Antibody Fv design against a DeoR family transcriptional regulator

The target is a DeoR family transcriptional regulator from a Chloroflexota bacterium, possibly a single domain of the full protein. The site is a highly charged surface running from a helix onto the neighbouring strand and loops. All structures and effects described here come from computation, and none from experiment.

Target sequence: MNFIHEQFRERTSATDIRRRHLVLDLTSASTPVPIGSVRRISPRMAEAYAGKSDKTIQRDLNELERMDLIERLPKGVQVRRERLRAFLPGRRPA

Starting Fv: VH: EVQLVESGGGLVQPGGSLRLSCAASGYTDDYSKFHWVRQAPGKGLEWVGYNWPDDGFTNYNEKFKGRFTISSDKSKNTAYLQMNSLRAEDTAVYYCSRMHSPTQELYWGQGTLVTVSS VL: DIQMTQSPSSLSASVGDRVTITCRASQAISSSLAWYQQKPGKAPKLLIYSASSLQTGVPSRFSGSGSGTDFTLTISSLQPEDFATYYCQEHFSRRVTFGQGTKVEIK

Predicted starting complex, target first:
Amino acid sequence: MNFIHEQFRERTSATDIRRRHLVLDLTSASTPVPIGSVRRISPRMAEAYAGKSDKTIQRDLNELERMDLIERLPKGVQVRRERLRAFLPGRRPA
Amino acid sequence: EVQLVESGGGLVQPGGSLRLSCAASGYTDDYSKFHWVRQAPGKGLEWVGYNWPDDGFTNYNEKFKGRFTISSDKSKNTAYLQMNSLRAEDTAVYYCSRMHSPTQELYWGQGTLVTVSS
Amino acid sequence: DIQMTQSPSSLSASVGDRVTITCRASQAISSSLAWYQQKPGKAPKLLIYSASSLQTGVPSRFSGSGSGTDFTLTISSLQPEDFATYYCQEHFSRRVTFGQGTKVEIK
């Protein structure tokens, strides 16, 4: 996941770390993740969002969408996998 | 209730300007992007652009750069489409569209008609 | 930018017919394609997203298929309420592109 790492290279705040972990953990989901399930996609996301409002989750998702790392779909959010695959030499998106 | 309502359409002469509004209700603390899409009479859908209310980031269909400006006001939950140097070919129904972040449902307004004619 | 080419531009069909509409992207877009239905005087209605995912409340006679550059919307048995214009739309790029539309008319 070097592409995700490069997108966050100069983003070192607690918020940035949470957002990086969120997109990484969303990569494991094979189908769109409902907004209400985002805080439960992994143990570290459950911990990171403990005591935080849905407003915080929405702001994180908006920034990830603006970065073109995820998309919002009718059933939830999903990682843009073609973005993740573009960083290796000689690889081409399908 | 979640709703998008476009307004500001009407008759304008060529070379004129017009500002459209898209008022969003049910979007409290929801800063998802607004899209503008237009449709000329008897023609297909044409994307105009979008705006992110939380930081003002905007992207345009290249066709409209320089003449159209998309913006928003977070405090009013309203997006704007400023259209300058209008031409007859800009005659269309203008829709706004927006994902409702809590439910992930896609909403469209009813559209507002812009007629550019002498 | 990505161009989306629909075919046919219009067709006439009878109730009960199987209807097939195609959409071609100018570059590969994975499965990031949506289909919309629009009736006169109304805003578009989302039918299918991600090439084949049926939107909630859309009848199962609608289906989508394809990946890469070539996509198909199929109506397995046309109903009176299905006479409308259909648009494909890519959701792969940061910009949005619609196809030109396919008008489905009663024969």

Residues are numbered sequentially along each chain. Binder residues carry VH or VL, and unlabelled residues belong to the target. At the start, VH reaches the helical residues K55, N62, E65 and R66 and the strand around R72, while VL covers D68, E71, L73 to K75, and R80 to R83. Each round edits the parent sequence, meaning the best design so far.

Round 1 is VH D29F + VL F92R. VH D29 forms a salt bridge with K55, while VL F92 lies against E82 and hydrogen-bonds through its backbone to R80 and R83. With these edits in place, the binder is predicted to underperform the parent sequence, which stays. The phenylalanine touches K55 but cannot pair with its charge. The arginine pairs with E82 but sits near R80 and R83, where repulsion may cancel that gain.

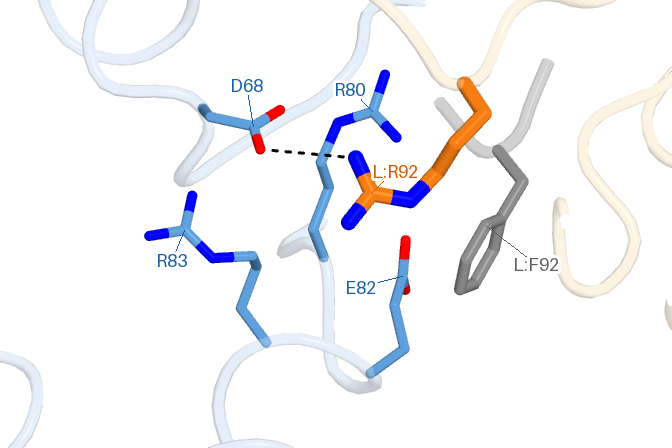
VL F92R beside R80, E82 and R83, with the old side chain gray, the new one orange and target residues blue. In every panel, a dashed line is a polar contact in that particular model; the description keeps to bonds found in a majority of the models.

Round 2 is VH D54L + VH Q104Y. VH D54 has no steady contact, whereas VH Q104, in CDR-H3, rests on I35, R72 and P74 and hydrogen-bonds to R72 and the L73 backbone. The edited binder is expected to bind far worse and is dropped. The model cannot place it reliably, leaving no contacts to interpret, though tyrosine may be too bulky here.

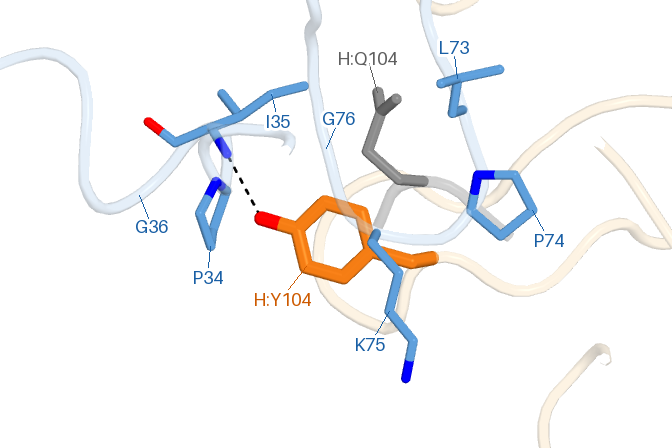
VH Q104Y near I35, L73 and P74.

Round 3 is VH D29Q + VL H91N, replacing the partner of K55 and a CDR-L3 histidine that hydrogen-bonds to E71. Predicted binding worsens, so neither edit is kept. The glutamine only grazes Q58, and the asparagine retains a backbone bond to R80 but misses E71. Either lost polar contact could be responsible.

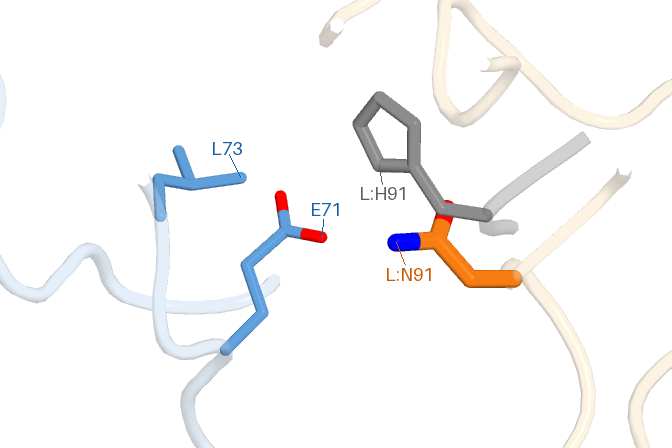
VL H91N near E71 and L73.

Round 4 is VH Q104G alone, removing the side chain that meets I35, R72 and P74. With glycine in place, the binder is predicted to outperform the parent sequence and takes over that role. Glycine merely brushes P74, so its own contacts do not explain the gain. Relief of crowding or a more flexible loop may let the Fv settle better, and VH Y31 and VH D54 now engage the helix around R59.

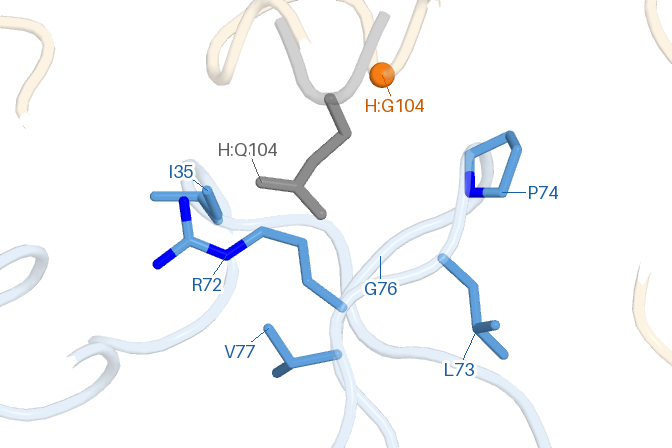
VH Q104G near I35, R72 and P74.

Round 5 is VH D54N + VL F92L. VH D54 now forms a salt bridge with R59, and VL F92 lies against E82 and R83. This variant is expected to bind far worse and is discarded. The asparagine hardly reaches the helix, the leucine loses R83, and backbone bonds from VH D29 and VH Y31 to Q58 disappear. A looser hold on the helix is a possible cause, but the edits are not separated.

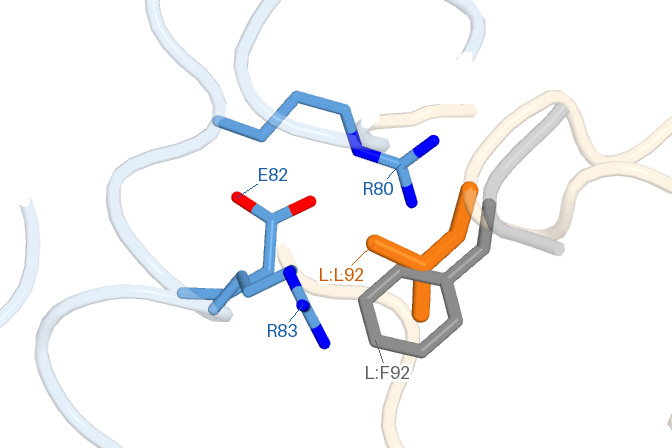
VL F92L beside R80, E82 and R83.

Round 6 is VH Y31F + VH K33R, both in CDR-H1. VH Y31 rests on K55 and R59, hydrogen-bonds to R59, and bonds through its backbone to Q58 and N62. VH K33 pairs with E65. Predicted binding worsens sharply, and the parent sequence stands. No dependable pose emerges. Although both edits look conservative, removing a hydroxyl or enlarging a charged group could upset this polar patch.

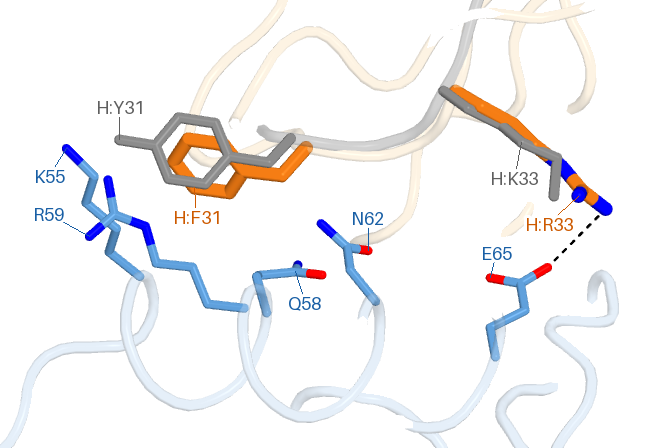
VH Y31F + VH K33R along K55, Q58, R59, N62 and E65.

Round 7 is VH D54W + VL Q27D. The first residue pairs with R59, and the second has no steady contact. With both in place, the binder is predicted to roughly match the parent sequence, which is retained. Tryptophan lies against R59 and N62, the new aspartate grazes R91, and VH S101 gains a bond to Q58 while VH D29 loses its contacts. Aromatic packing may make up for the lost charge pairing.

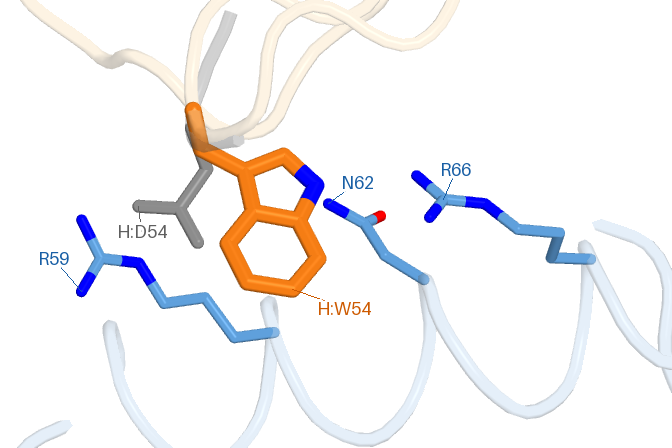
VH D54W near R59, N62 and R66.

Round 8 is VH D55N, at a CDR-H2 residue that forms a salt bridge with R66. The binder is expected to bind worse, and the edit is dropped. Asparagine makes only glancing contact with R66, and CDR-H1 loses hydrogen bonds to Q58 and R59. Since the size hardly changes, the negative charge is probably what matters.

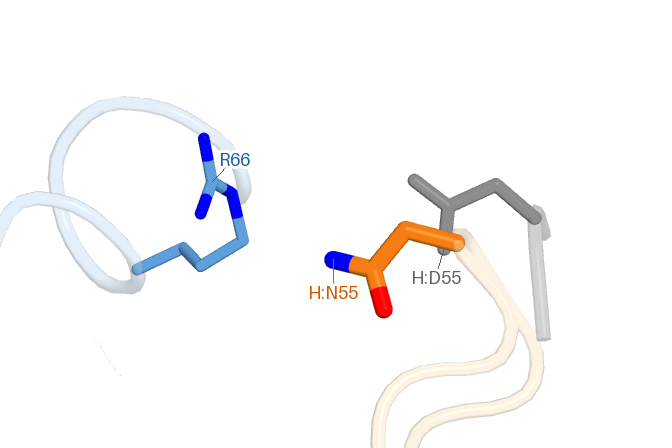
VH D55N beside R66.

Round 9 is VH F57Y + VH G104Y. VH F57 rests on R66, and VH G104 just reaches P74. Predicted binding worsens greatly, so both edits are set aside. VH Y57 keeps the R66 contact, and VH Y104 spreads over P34 and P74 to G76, but VH Y31 loses R59. Together with rounds 2 and 4, this suggests that bulk at VH 104 adds local contact at the expense of the overall fit.

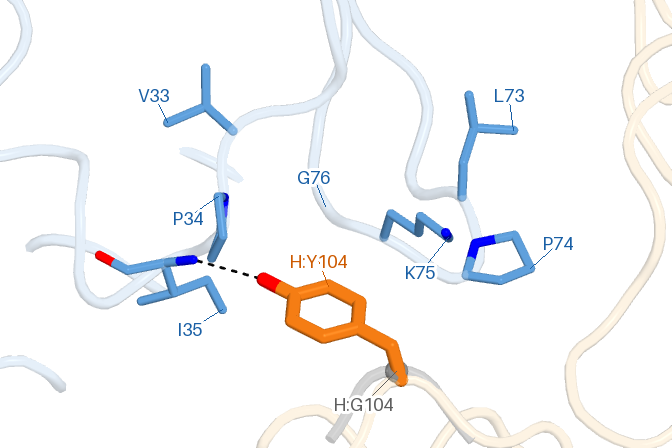
VH G104Y near P34, P74, K75 and G76.

Round 10 is VH D29E, lengthening the acid that pairs with K55 and bonds through its backbone to Q58. With glutamate in place, the binder is predicted to about match the parent sequence, which stays. It still touches K55 and keeps the Q58 bond, but the salt bridge is gone, so that bridge appears dispensable.

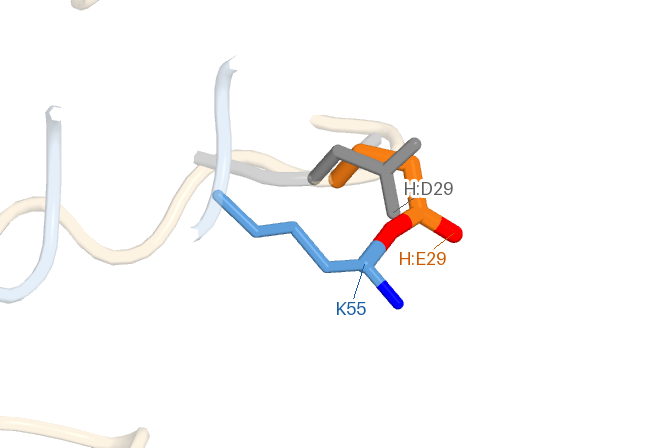
VH D29E beside K55.

Round 11 is VH Y31N + VL Y49I. VH Y31 spans the helix from K55 to N62, and VL Y49, a framework residue, covers L73 and P74. The variant is expected to bind far worse and is not kept. Its placement is too uncertain to show contacts. Removing aromatic surface from both chains at once may leave too little to position the Fv.

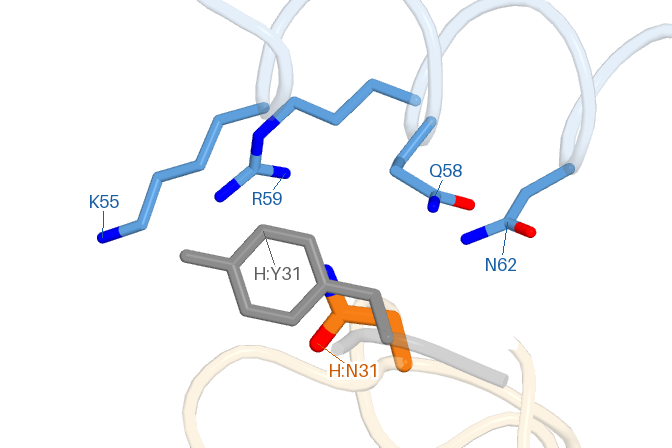
VH Y31N near K55, Q58, R59 and N62.

Round 12 is VH S101R, at a CDR-H3 serine that hydrogen-bonds to R72. Predicted binding worsens, and serine stays. The arginine bonds to Q58 and N62 but presses a positive charge against R72, while VH D29 loses its contacts. Repulsion or crowding probably outweighs the new bonds.

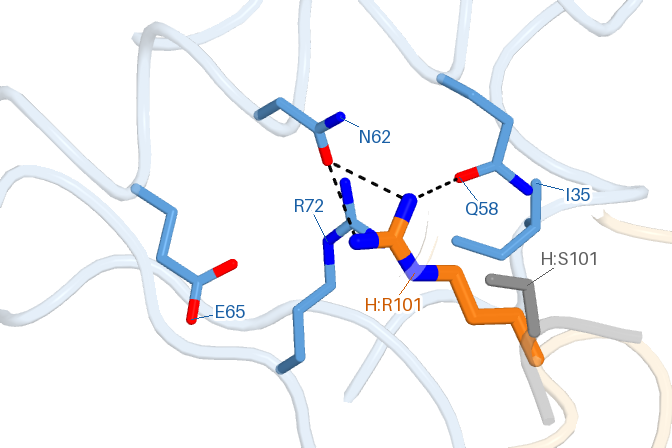
VH S101R among Q58, N62 and R72.

Round 13 is VH Y31H + VH S32A. The tyrosine holds K55, Q58, R59 and N62, and the serine lightly touches Q58 and R72. With these edits in place, the binder is predicted to underperform the parent sequence, and they are dropped. Histidine keeps K55 and Q58 but loses R59 and N62, alanine only skims R72, and VH D54 no longer packs against R59. Reduced coverage of the helix is a plausible reason.

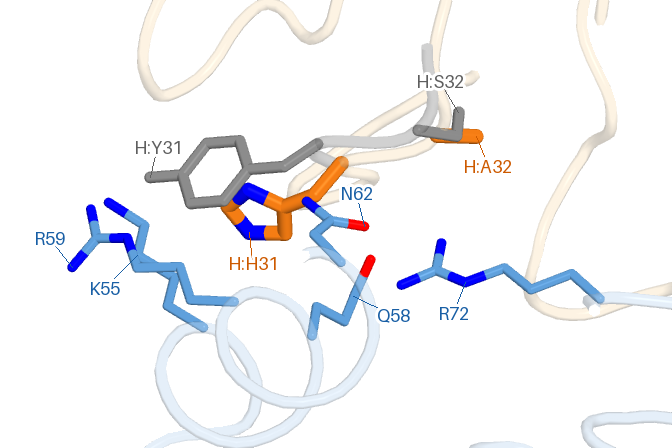
VH Y31H + VH S32A near K55, Q58, R59, N62 and R72.

Round 14 is VH W52R + VH F57W, both in CDR-H2. VH W52 lies across N62, E65 and R66, and VH F57 rests on R66. The variant is expected to bind better and becomes the parent sequence. Arginine forms a salt bridge with E65 and hydrogen-bonds to the side chain and backbone of N62, while the new tryptophan covers E65 and R66. The pair seems to add polar bonds while keeping aromatic cover, enough to offset the nearby charges of R66 and R72 and the loss of the VH D29 contacts.

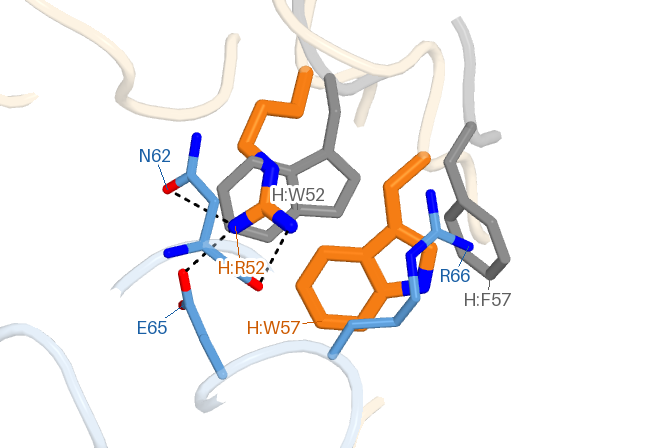
VH W52R + VH F57W against N62, E65 and R66.

Round 15 is VH G56D + VL F92W. The glycine has no steady contact, and the phenylalanine lies against E82 with a backbone bond to R80. Predicted binding holds about level, so the parent sequence is unchanged. The aspartate finds no partner and tryptophan repeats the old contacts, so the extra bulk apparently adds little.

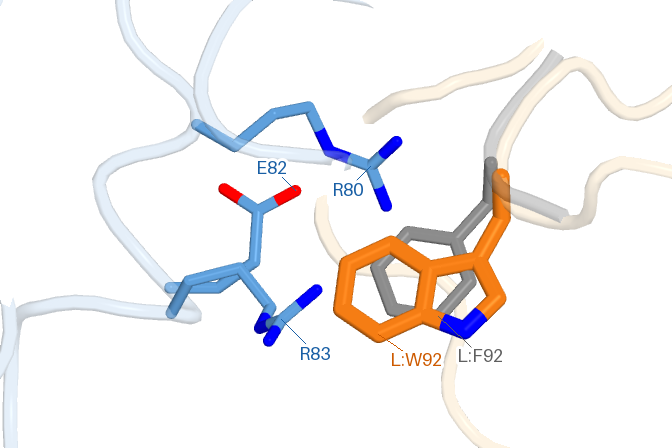
VL F92W beside R80, E82 and R83.

Round 16 is VH S101D + VH T103S. VH S101 now only brushes I35, Q58 and R72, and VH T103 grazes P74. With both in place, the binder is predicted to roughly match the parent sequence, and neither is adopted. Aspartate touches I35 and forms a salt bridge with R72, while the new serine has no steady contact. An acid seems to suit this spot better than arginine, though the cost of shedding its water may cancel the gain.

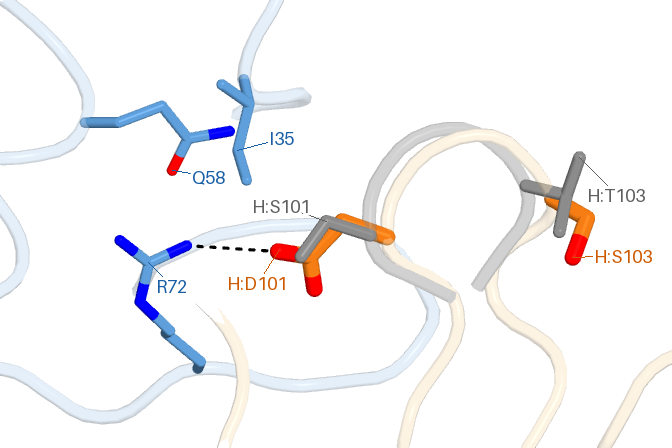
VH S101D + VH T103S near I35, Q58 and R72.

Round 17 is VH F34V + VH P102W, at positions with no steady target contact. The variant is expected to bind better and becomes the parent sequence. Tryptophan reaches from CDR-H3 onto I35, G36 and the target's D54, while valine stays out of contact. VH Y31 also gains packing on R59, VH M99 on R72, and VH S101 a backbone bond to Q58. The newly covered surface is the likeliest reason, although valine may contribute indirectly.

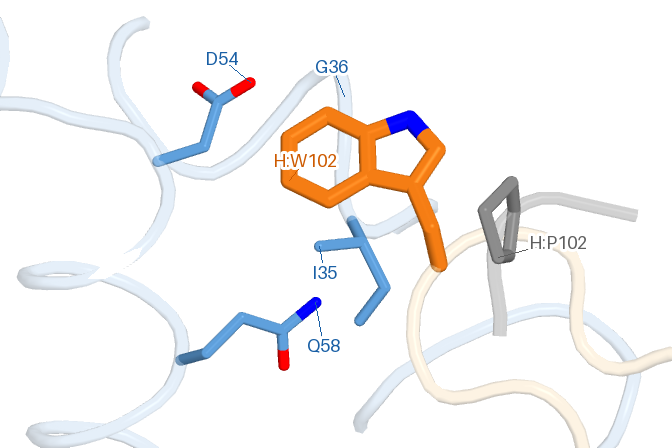
VH P102W near the target's I35, G36, D54 and Q58.

Round 18 is VH Y31D + VL F92L. VH Y31 lies along K55, Q58 and R59 with a backbone bond to N62, and VL F92 engages R80, E82 and R83. Predicted binding holds roughly steady, and the parent sequence stays. Leucine keeps only a faint contact with R80, but the new aspartate and VH D54 both pair with K55 and bond to N62. These polar gains may balance the lost packing, and neither ring looks indispensable in this background.

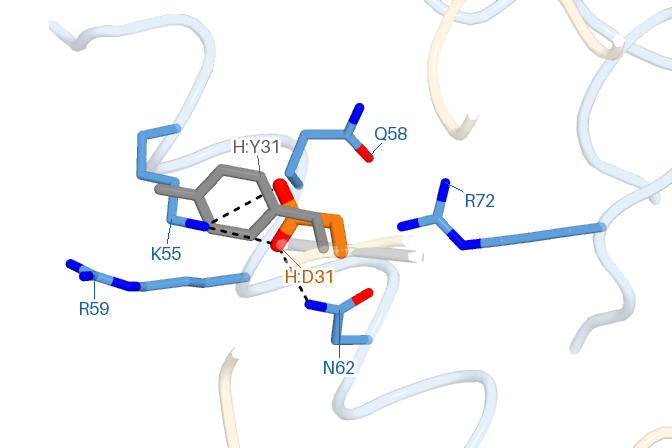
VH Y31D near K55, Q58, R59 and N62.

The best design overall comes from round 17 and carries VH F34V + W52R + F57W + P102W + Q104G, with VL unchanged. It is predicted to bind far better than the starting Fv, and its interface is modelled with confidence.

Final Fv: VH: EVQLVESGGGLVQPGGSLRLSCAASGYTDDYSKVHWVRQAPGKGLEWVGYNRPDDGWTNYNEKFKGRFTISSDKSKNTAYLQMNSLRAEDTAVYYCSRMHSWTGELYWGQGTLVTVSS VL: DIQMTQSPSSLSASVGDRVTITCRASQAISSSLAWYQQKPGKAPKLLIYSASSLQTGVPSRFSGSGSGTDFTLTISSLQPEDFATYYCQEHFSRRVTFGQGTKVEIK

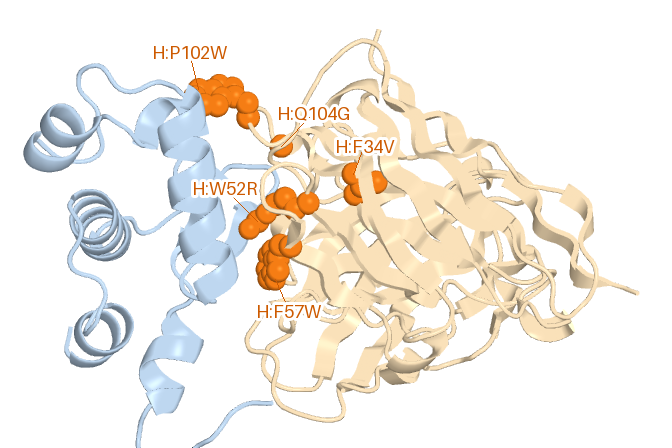
The final complex, with the target pale blue, the binder pale orange and side chains that differ from the start as orange spheres.

The predictions favor a binder that matches the mixed charges of the K55 to R66 helix: an acid at VH 55 for R66, lysine at VH 33 and arginine at VH 52 for E65, and tryptophan at VH 57 over E65 and R66. VH 31 takes tyrosine and VH 54 aspartate, with aspartate and tryptophan respectively tolerated in paired edits. In CDR-H3, they favor tryptophan at VH 102 over I35 and G36, a small neutral or acidic residue at VH 101, and glycine at VH 104. The best design also keeps VH M99 and VL Y49 on L73 and P74, VL H91 on E71, and an aromatic at VL 92 against E82.

The predictions argue against neutralizing VH D55, placing arginine at VH 101 and, less certainly, putting tyrosine at VH 104 or arginine at VL 92. Extra contacts do not reliably help, particularly when the hold on the helix loosens elsewhere.